# Fitting a nanobody to a DUF1573 domain

A phenylalanine sits on a strand of the DUF1573 domain-containing protein from Labilibaculum, sharing its surface with a histidine, a glutamate and a methionine. This is the site addressed by a 114-residue nanobody.

Target sequence: MFCVWFFAEDYSVCPISTQVTQIKFDIMEIDMGQLEQGKPKTVSFQYKNIGEHPLLIQHVETSCGCTQPEWTKQPIKPGDSAEIKVSYDAKYSGRFFKTITVFCNTLNGMNELKIKGEVKLSVNNK

Starting nanobody: DVQLQESGGGLVQAGGSLRLSCAASGSVSSFLAMGWWRQAPGKEREFVARIQNDGKIKLADSVKGRFTISIDSAENTLALQMNRLKPEDTAVYYCFAFRLEAYWGQGTQVTVSS

Predicted structure:
Amino acid sequence: MFCVWFFAEDYSVCPISTQVTQIKFDIMEIDMGQLEQGKPKTVSFQYKNIGEHPLLIQHVETSCGCTQPEWTKQPIKPGDSAEIKVSYDAKYSGRFFKTITVFCNTLNGMNELKIKGEVKLSVNNK
Amino acid sequence: DVQLQESGGGLVQAGGSLRLSCAASGSVSSFLAMGWWRQAPGKEREFVARIQNDGKIKLADSVKGRFTISIDSAENTLALQMNRLKPEDTAVYYCFAFRLEAYWGQGTQVTVSS
């Protein structure tokens, strides 16, 4: 995170963090369909900065280690797009529903994404 | 700038309990959310629990039924009550707070012996 202000010598104090912008996701829930047990699957959530200030994804939270997110740590300029990749490990069979919470500098600050699907039991798994 | 300080970590036998606290330099009621994350040696940092300013609580699947998160407005602290601890709960526990920016504490070590 970079800062632009009077005291350029101390970048630990950054007024850019008070700026609010707007994020738009193409889709906020992805049905991964049927997965094979033990075979991870990755999907992407596309988003766009539709506001007037840089958009920073501060943090991405998942409810378990079975869901691993990847996202850019750099701010996105107004009008730019990026993606959050989400991998599901498919370790346990059965239906699943998992949430991913995206923390960013928007009015509400938190955006909830969802993945769901069903892991089919493998005959030779284990 | 927000400063977070964890306390209450230590060594405990499996099945035991610990209570972690996180003191904030600003009012805990001013954040959109506060929570706890943990990092075991050689592993990535993982979510444990979150409480939002509207009182909504979210827990990681691995700690549901065992951990409780709360805010003590009088003491201006976030707490994590950890019960029925297991060796796999061994980690450095980090306090987390969010209001437009994410803030992290320095961490407190929790070690659960078998």

Every structure and outcome here comes from computation, and none from a laboratory measurement. Numbering runs sequentially along each chain, without an antibody scheme. Mutations are always in the binder. Each variant is made from and compared with the reference, the best design so far, and its mutations are dropped unless it becomes the new reference.

## The three CDRs around target F103 and M110

Does A33P leave binding intact? This CDR1 alanine only grazes target F103 and M110.

Result: No, predicted binding is severely impaired, and the variant has no reliable placement on the target. Proline restricts the backbone and removes an amide hydrogen, which may distort the end of CDR1.

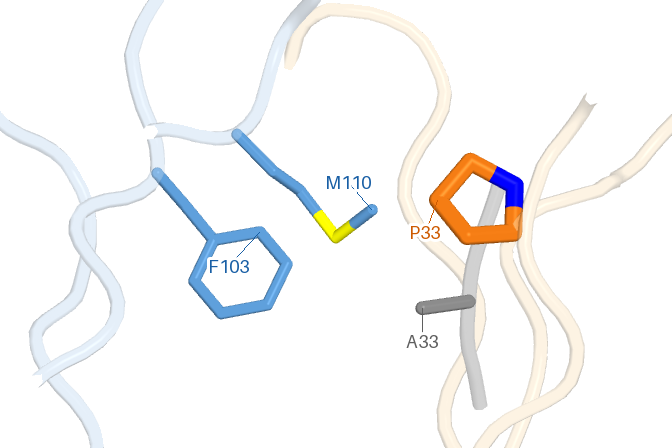
A33P beside target F103 and M110, with the old side chain gray, the new one orange and target residues blue. In every panel, a dashed line is a polar contact in that particular model; some don't hold up in repeat predictions, and the text doesn't count them.

Should I worry that K58R with F96T might wreck binding? The CDR2 lysine hydrogen-bonds to target T99 and forms a salt bridge with E112, while the CDR3 phenylalanine rests against target H59 and F103.

Result: Yes, binding is predicted to worsen greatly, and no dependable complex emerges. Arginine keeps the charge, so the lost aromatic ring is the likelier cause, though the two effects are not separated.

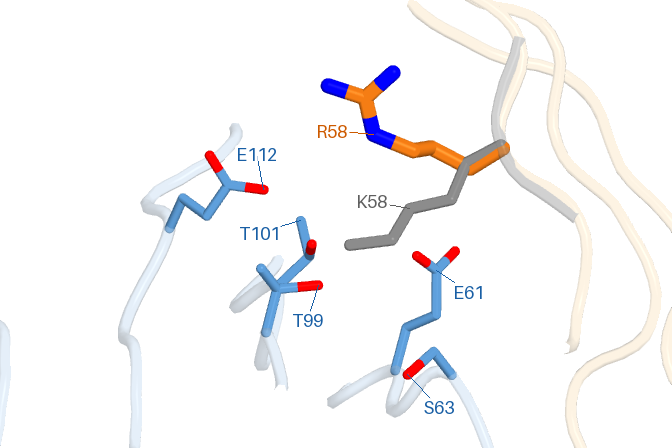
K58R, overlaid on the reference pose, near target T99, T101 and E112.

Can L32H with L100Q be regarded as beneficial? The CDR1 leucine touches target G109 and M110. The CDR3 leucine lies against target T18, V20 and N105 and makes a backbone hydrogen bond to Q58.

Result: No, the pair is predicted to be highly detrimental, leaving the binder's position uncertain. Both replacements are more polar and may suit these contacts less well than leucine.

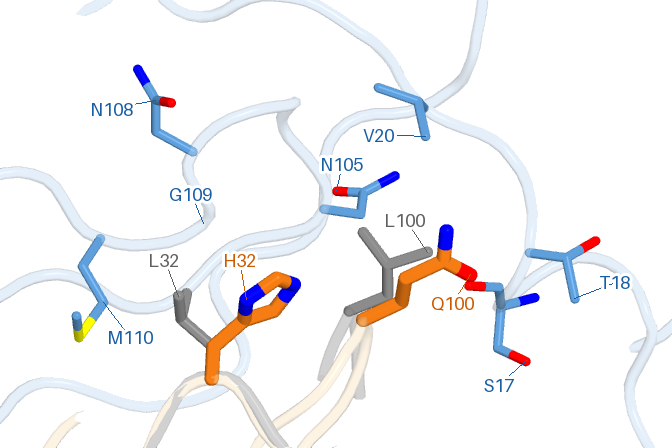
L100Q and L32H with target T18, V20, N105, G109 and M110.

Does binding survive Q52F with A102M? The CDR2 glutamine leans on target M110, and the CDR3 alanine has a backbone hydrogen bond to target Q58.

Result: No, modelled binding falls sharply, with no convincing fit. Both side chains grow, so crowding is plausible at either position.

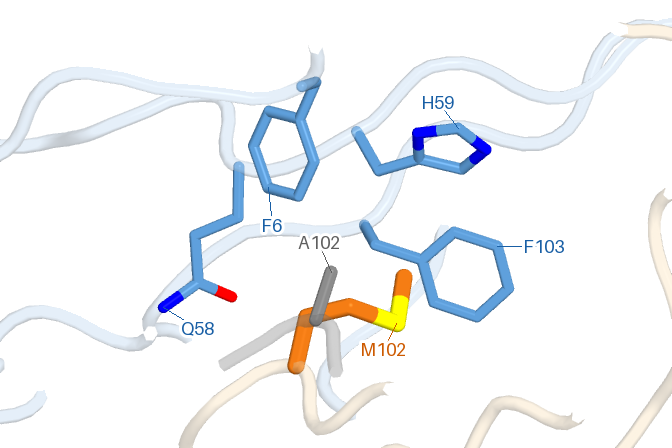
A102M with target F6, Q58, H59 and F103.

Is there reason to fear F96I with F98W? Both CDR3 rings touch target F103. The first also meets target H59, and the second target Q58, C104 and G109.

Result: Yes, binding is expected to be far weaker, and the docking is unreliable. Both replacements are hydrophobic, which suggests that shape matters at one or both positions: isoleucine is branched, and tryptophan is bulkier than phenylalanine.

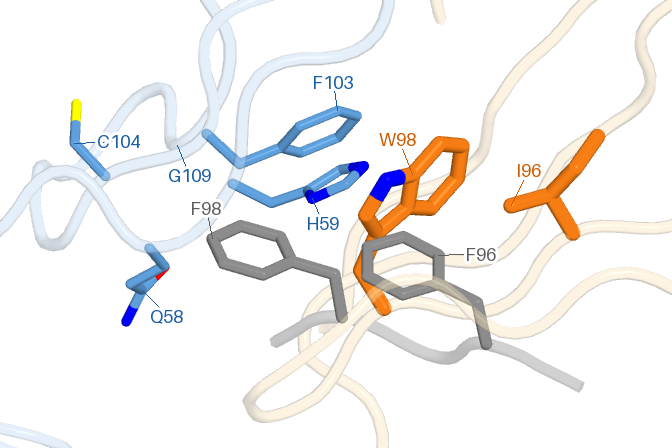
F98W and F96I with target Q58, H59, F103, C104 and G109.

Do L32T and A33G together help engage the target? In CDR1, the leucine contacts target G109 and M110, while the alanine brushes target F103 and M110.

Result: No, they are computed to be very harmful, and no trustworthy arrangement appears. Both remove nonpolar surface, and glycine may also loosen the loop.

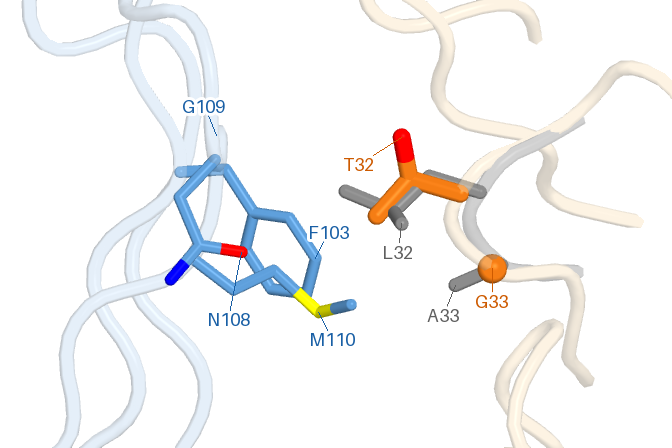
L32T and A33G with target F103, N108, G109 and M110.

## CDR2 and CDR3 side chains

Does Q52N leave binding intact? The CDR2 glutamine rests on target M110, and asparagine offers the same amide on a chain one carbon shorter.

Result: Yes, and predicted binding improves, so this variant becomes the reference. Binder N52 still touches target M110. Binder A33 now settles against that methionine too, while binder L32 loses its close contacts with target G109 and M110. The shorter side chain may let the loops fit differently around the methionine.

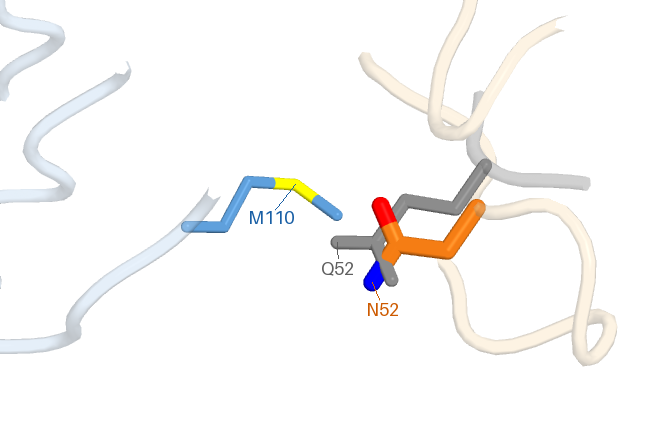
Q52N beside target M110.

Should I be concerned about R99V? This CDR3 arginine has no lasting contact with the target.

Result: Yes, binding is predicted to deteriorate badly, and the binder cannot be placed with confidence. The contacts do not explain this, though an effect on loop shape is possible.

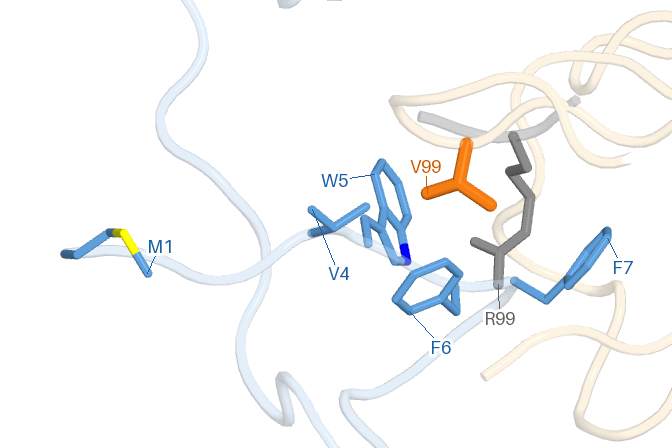
R99V with target M1, V4, W5, F6 and F7.

Can N52Q with R99Y be counted as a benefit? The CDR2 asparagine touches target M110, whereas the CDR3 arginine has no regular partner.

Result: No, the pair is predicted to be detrimental. The restored glutamine still meets target M110, and the tyrosine finds no stable contact. Undoing Q52N could account for the decline, so the tyrosine's own effect is unknown.

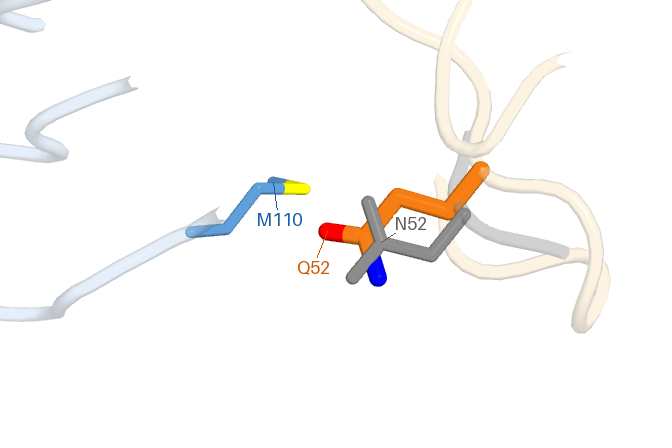
N52Q beside target M110.

Does binding hold up under N52I with F96S? The CDR2 asparagine lies on target M110, and the CDR3 phenylalanine on target H59 and F103.

Result: No, computed binding is much poorer, with no settled orientation. Serine may leave a gap where the ring was, and branched isoleucine may fit badly in place of the amide. Either could be responsible.

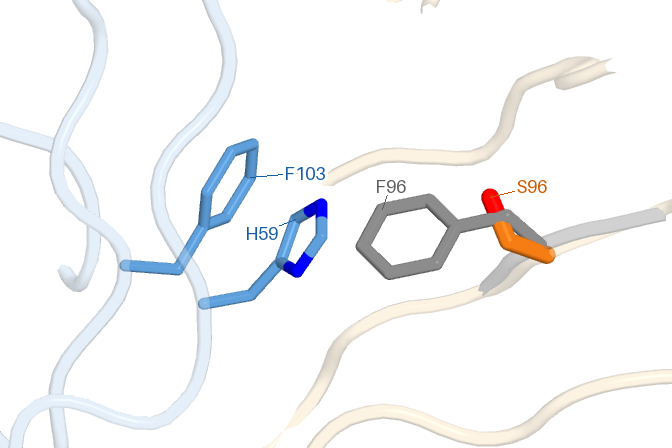
F96S, overlaid on the reference pose, with target H59 and F103.

Should I worry that E101L might spoil binding? This CDR3 glutamate sits against target S17.

Result: No, predicted binding is about the same, and the reference keeps its glutamate. The leucine touches target F6 instead, suggesting that neither the negative charge nor the serine contact is essential.

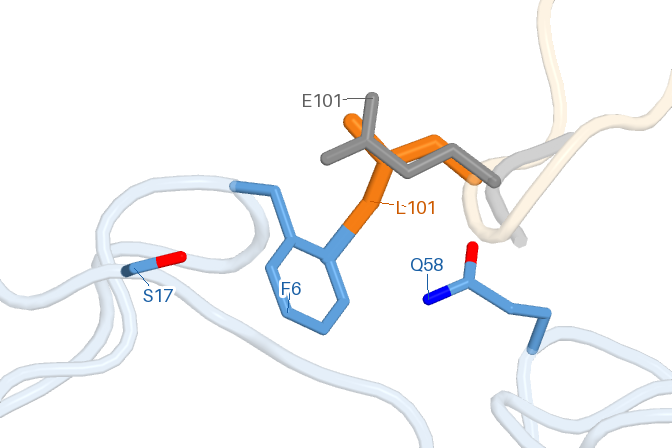
E101L with target F6, S17 and Q58.

Is R50S good for engagement of the target? This CDR2 arginine lies against target E61 and F103, forming a salt bridge with the glutamate and a hydrogen bond to target T101.

Result: No, it is predicted to be strongly detrimental, and no credible complex forms. Serine is uncharged and probably too short to replace any of these interactions.

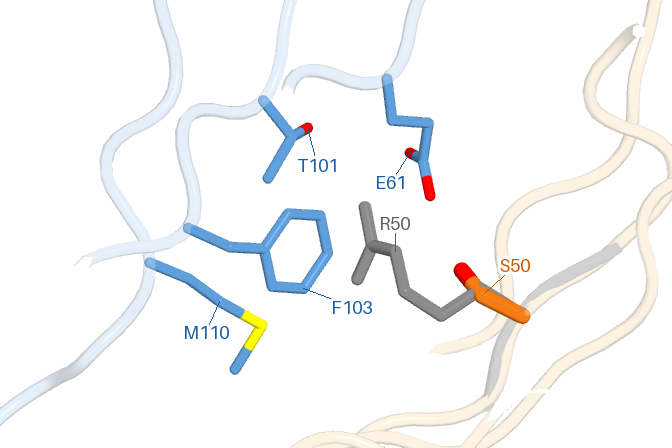
R50S, overlaid on the reference pose, with target E61, T101, F103 and M110.

## CDR3 around target Q58, and the other loops

Do I57T and A102F leave binding intact? The CDR2 isoleucine makes no consistent target contact, and the CDR3 alanine only just reaches target Q58 in this reference.

Result: Yes, and modelled binding improves. Both mutations join Q52N in the new reference. Binder F102 lies against target Q58, H59 and F103, while binder T57 still has no steady partner. Framework D61 gains contacts with target S63 and C64, including a hydrogen bond to the serine. Meanwhile binder W37 loses target E61, and binder F96 loses target H59 and F103. The new ring appears to take over that aromatic patch, a plausible source of the gain, although no variant separates it from I57T.

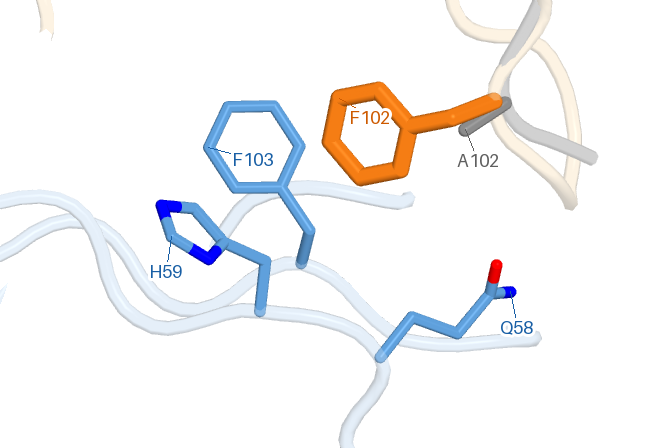
A102F with target Q58, H59 and F103, the earlier binder overlaid on the new pose.

Is the charge reversal E101R a cause for concern? The CDR3 glutamate now skims target P15, T18 and Q58.

Result: No, it is predicted to leave binding about where it was, so the reference stands. The arginine lightly touches target P15, S17 and Q58, and binder F98 gains a contact with target M110. Charge seems to matter little at this edge.

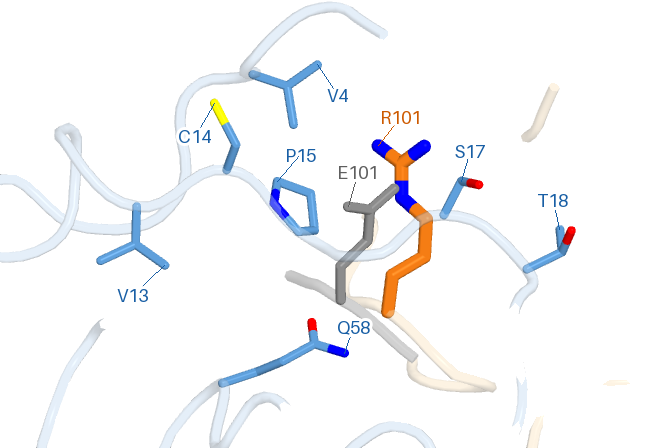
E101R with target P15, S17, T18 and Q58.

Can F98P be considered beneficial? This CDR3 ring rests against target F103 and G109.

Result: No, the predicted loss is large, and the binding geometry is unresolved. Proline probably cannot cover the same surface and may also bend CDR3.

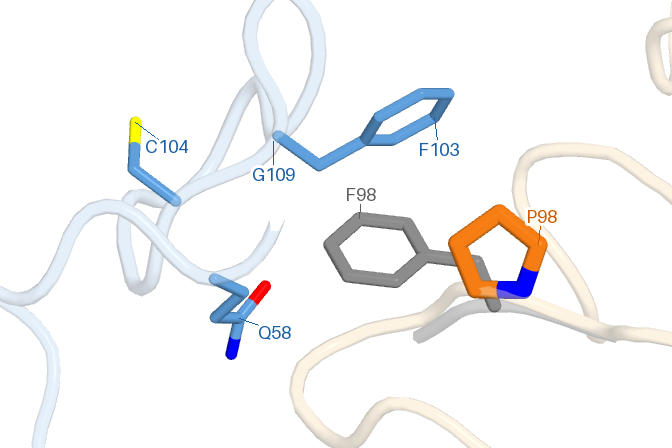
F98P with target Q58, F103, C104 and G109.

Does F102Y preserve binding? The CDR3 phenylalanine contacts target Q58, H59 and F103, and tyrosine adds a hydroxyl at its tip.

Result: No, expected binding drops steeply, with no reliable fit. The hydroxyl may lack room, or it may be buried without a hydrogen-bond partner.

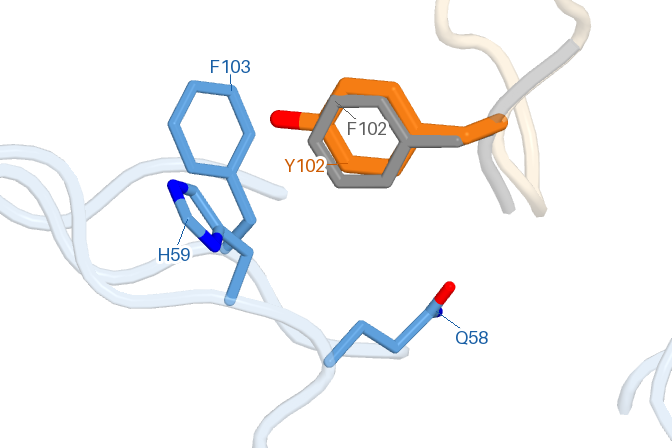
F102Y, overlaid on the reference pose, with target Q58, H59 and F103.

Should I worry about N52M with E101M? The CDR2 asparagine sits on target M110, and the CDR3 glutamate grazes target P15, T18 and Q58.

Result: Yes, binding is predicted to be far worse. The binder shifts, its M52 makes no lasting contact, and its M101 only brushes target P15 and Q58. Binder A33 loses target M110, and binder R50 loses target F103. Since position 101 accepts leucine and arginine, the longer side chain at 52 is the likelier cause, though it is not tested alone.

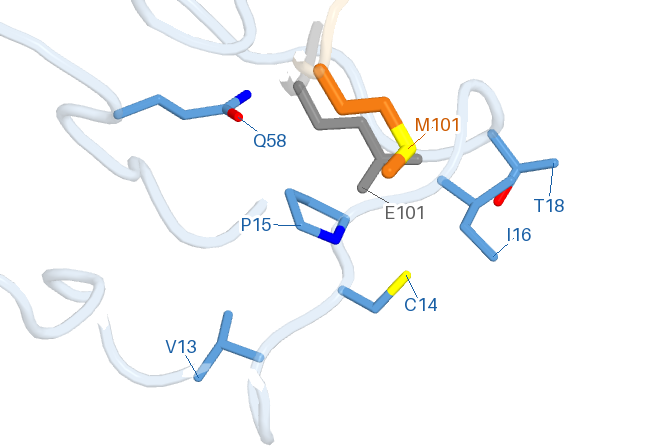
E101M with target P15, I16, T18 and Q58.

Can L32V with E101P be regarded as helpful? The CDR1 leucine makes glancing contact with target L107, N108, G109 and M110, as the CDR3 glutamate does with target P15, T18 and Q58.

Result: No, the pair is computed to be highly detrimental. The valine faintly touches target N108 and M110, and the proline only grazes target Q58. Binder N52 loses target M110, binder L100 loses target V20, and binder D61 loses a hydrogen bond to target S63. Proline may reshape CDR3 and valine may disturb CDR1, but their shares are unknown.

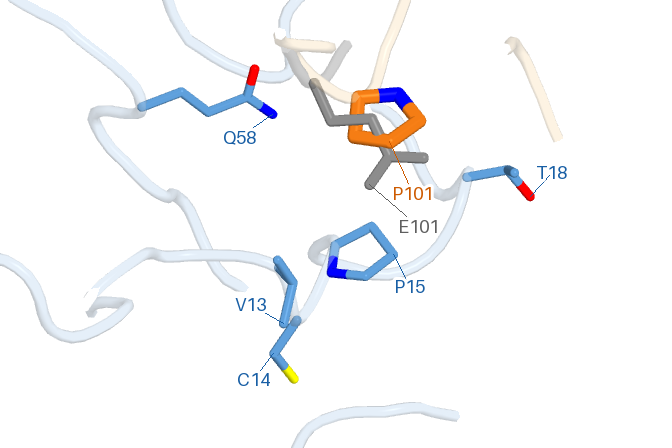
E101P with target V13, C14, P15, T18 and Q58.

## The whole interface

The best design carries Q52N, I57T and A102F. It is predicted to bind far better than the starting nanobody, with moderate confidence in the modelled interface.

Final sequence: DVQLQESGGGLVQAGGSLRLSCAASGSVSSFLAMGWWRQAPGKEREFVARINNDGKTKLADSVKGRFTISIDSAENTLALQMNRLKPEDTAVYYCFAFRLEFYWGQGTQVTVSS

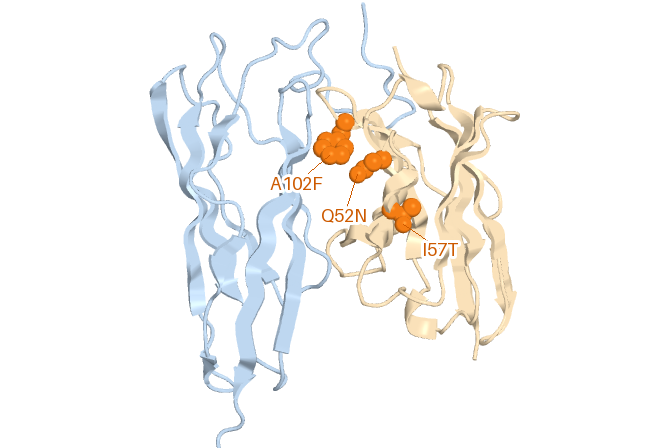
The final complex, with the target pale blue, the binder pale orange and side chains that differ from the start as orange spheres.

The predictions favor a binder that surrounds target F103 with phenylalanines at 98 and 102, the latter also covering target Q58 and H59. They favor arginine at binder position 50, long enough to touch target F103 while pairing with E61 and hydrogen-bonding to T101. Beside target M110, they prefer a short amide at binder position 52 and retain alanine at 33.

Around this core, binder L100 meets target V20 and N105 and makes a backbone hydrogen bond to Q58. Other modelled contacts are untested by mutation. Framework W37 and F47 touch target H59 and E61 respectively, binder D61 engages target S63, C64 and K98, and binder K56 forms the salt bridge to target E112 that binder K58 makes at the start.

Binder position 101 accepts glutamate, leucine or arginine with little predicted change. The predictions argue against proline at 33 or 98, serine at 50, tyrosine at 102 and valine at 99, even though that last position has no steady contact. Every variant that replaces binder L32 or F96 also fares far worse, always alongside a second mutation, so keeping both is the cautious choice.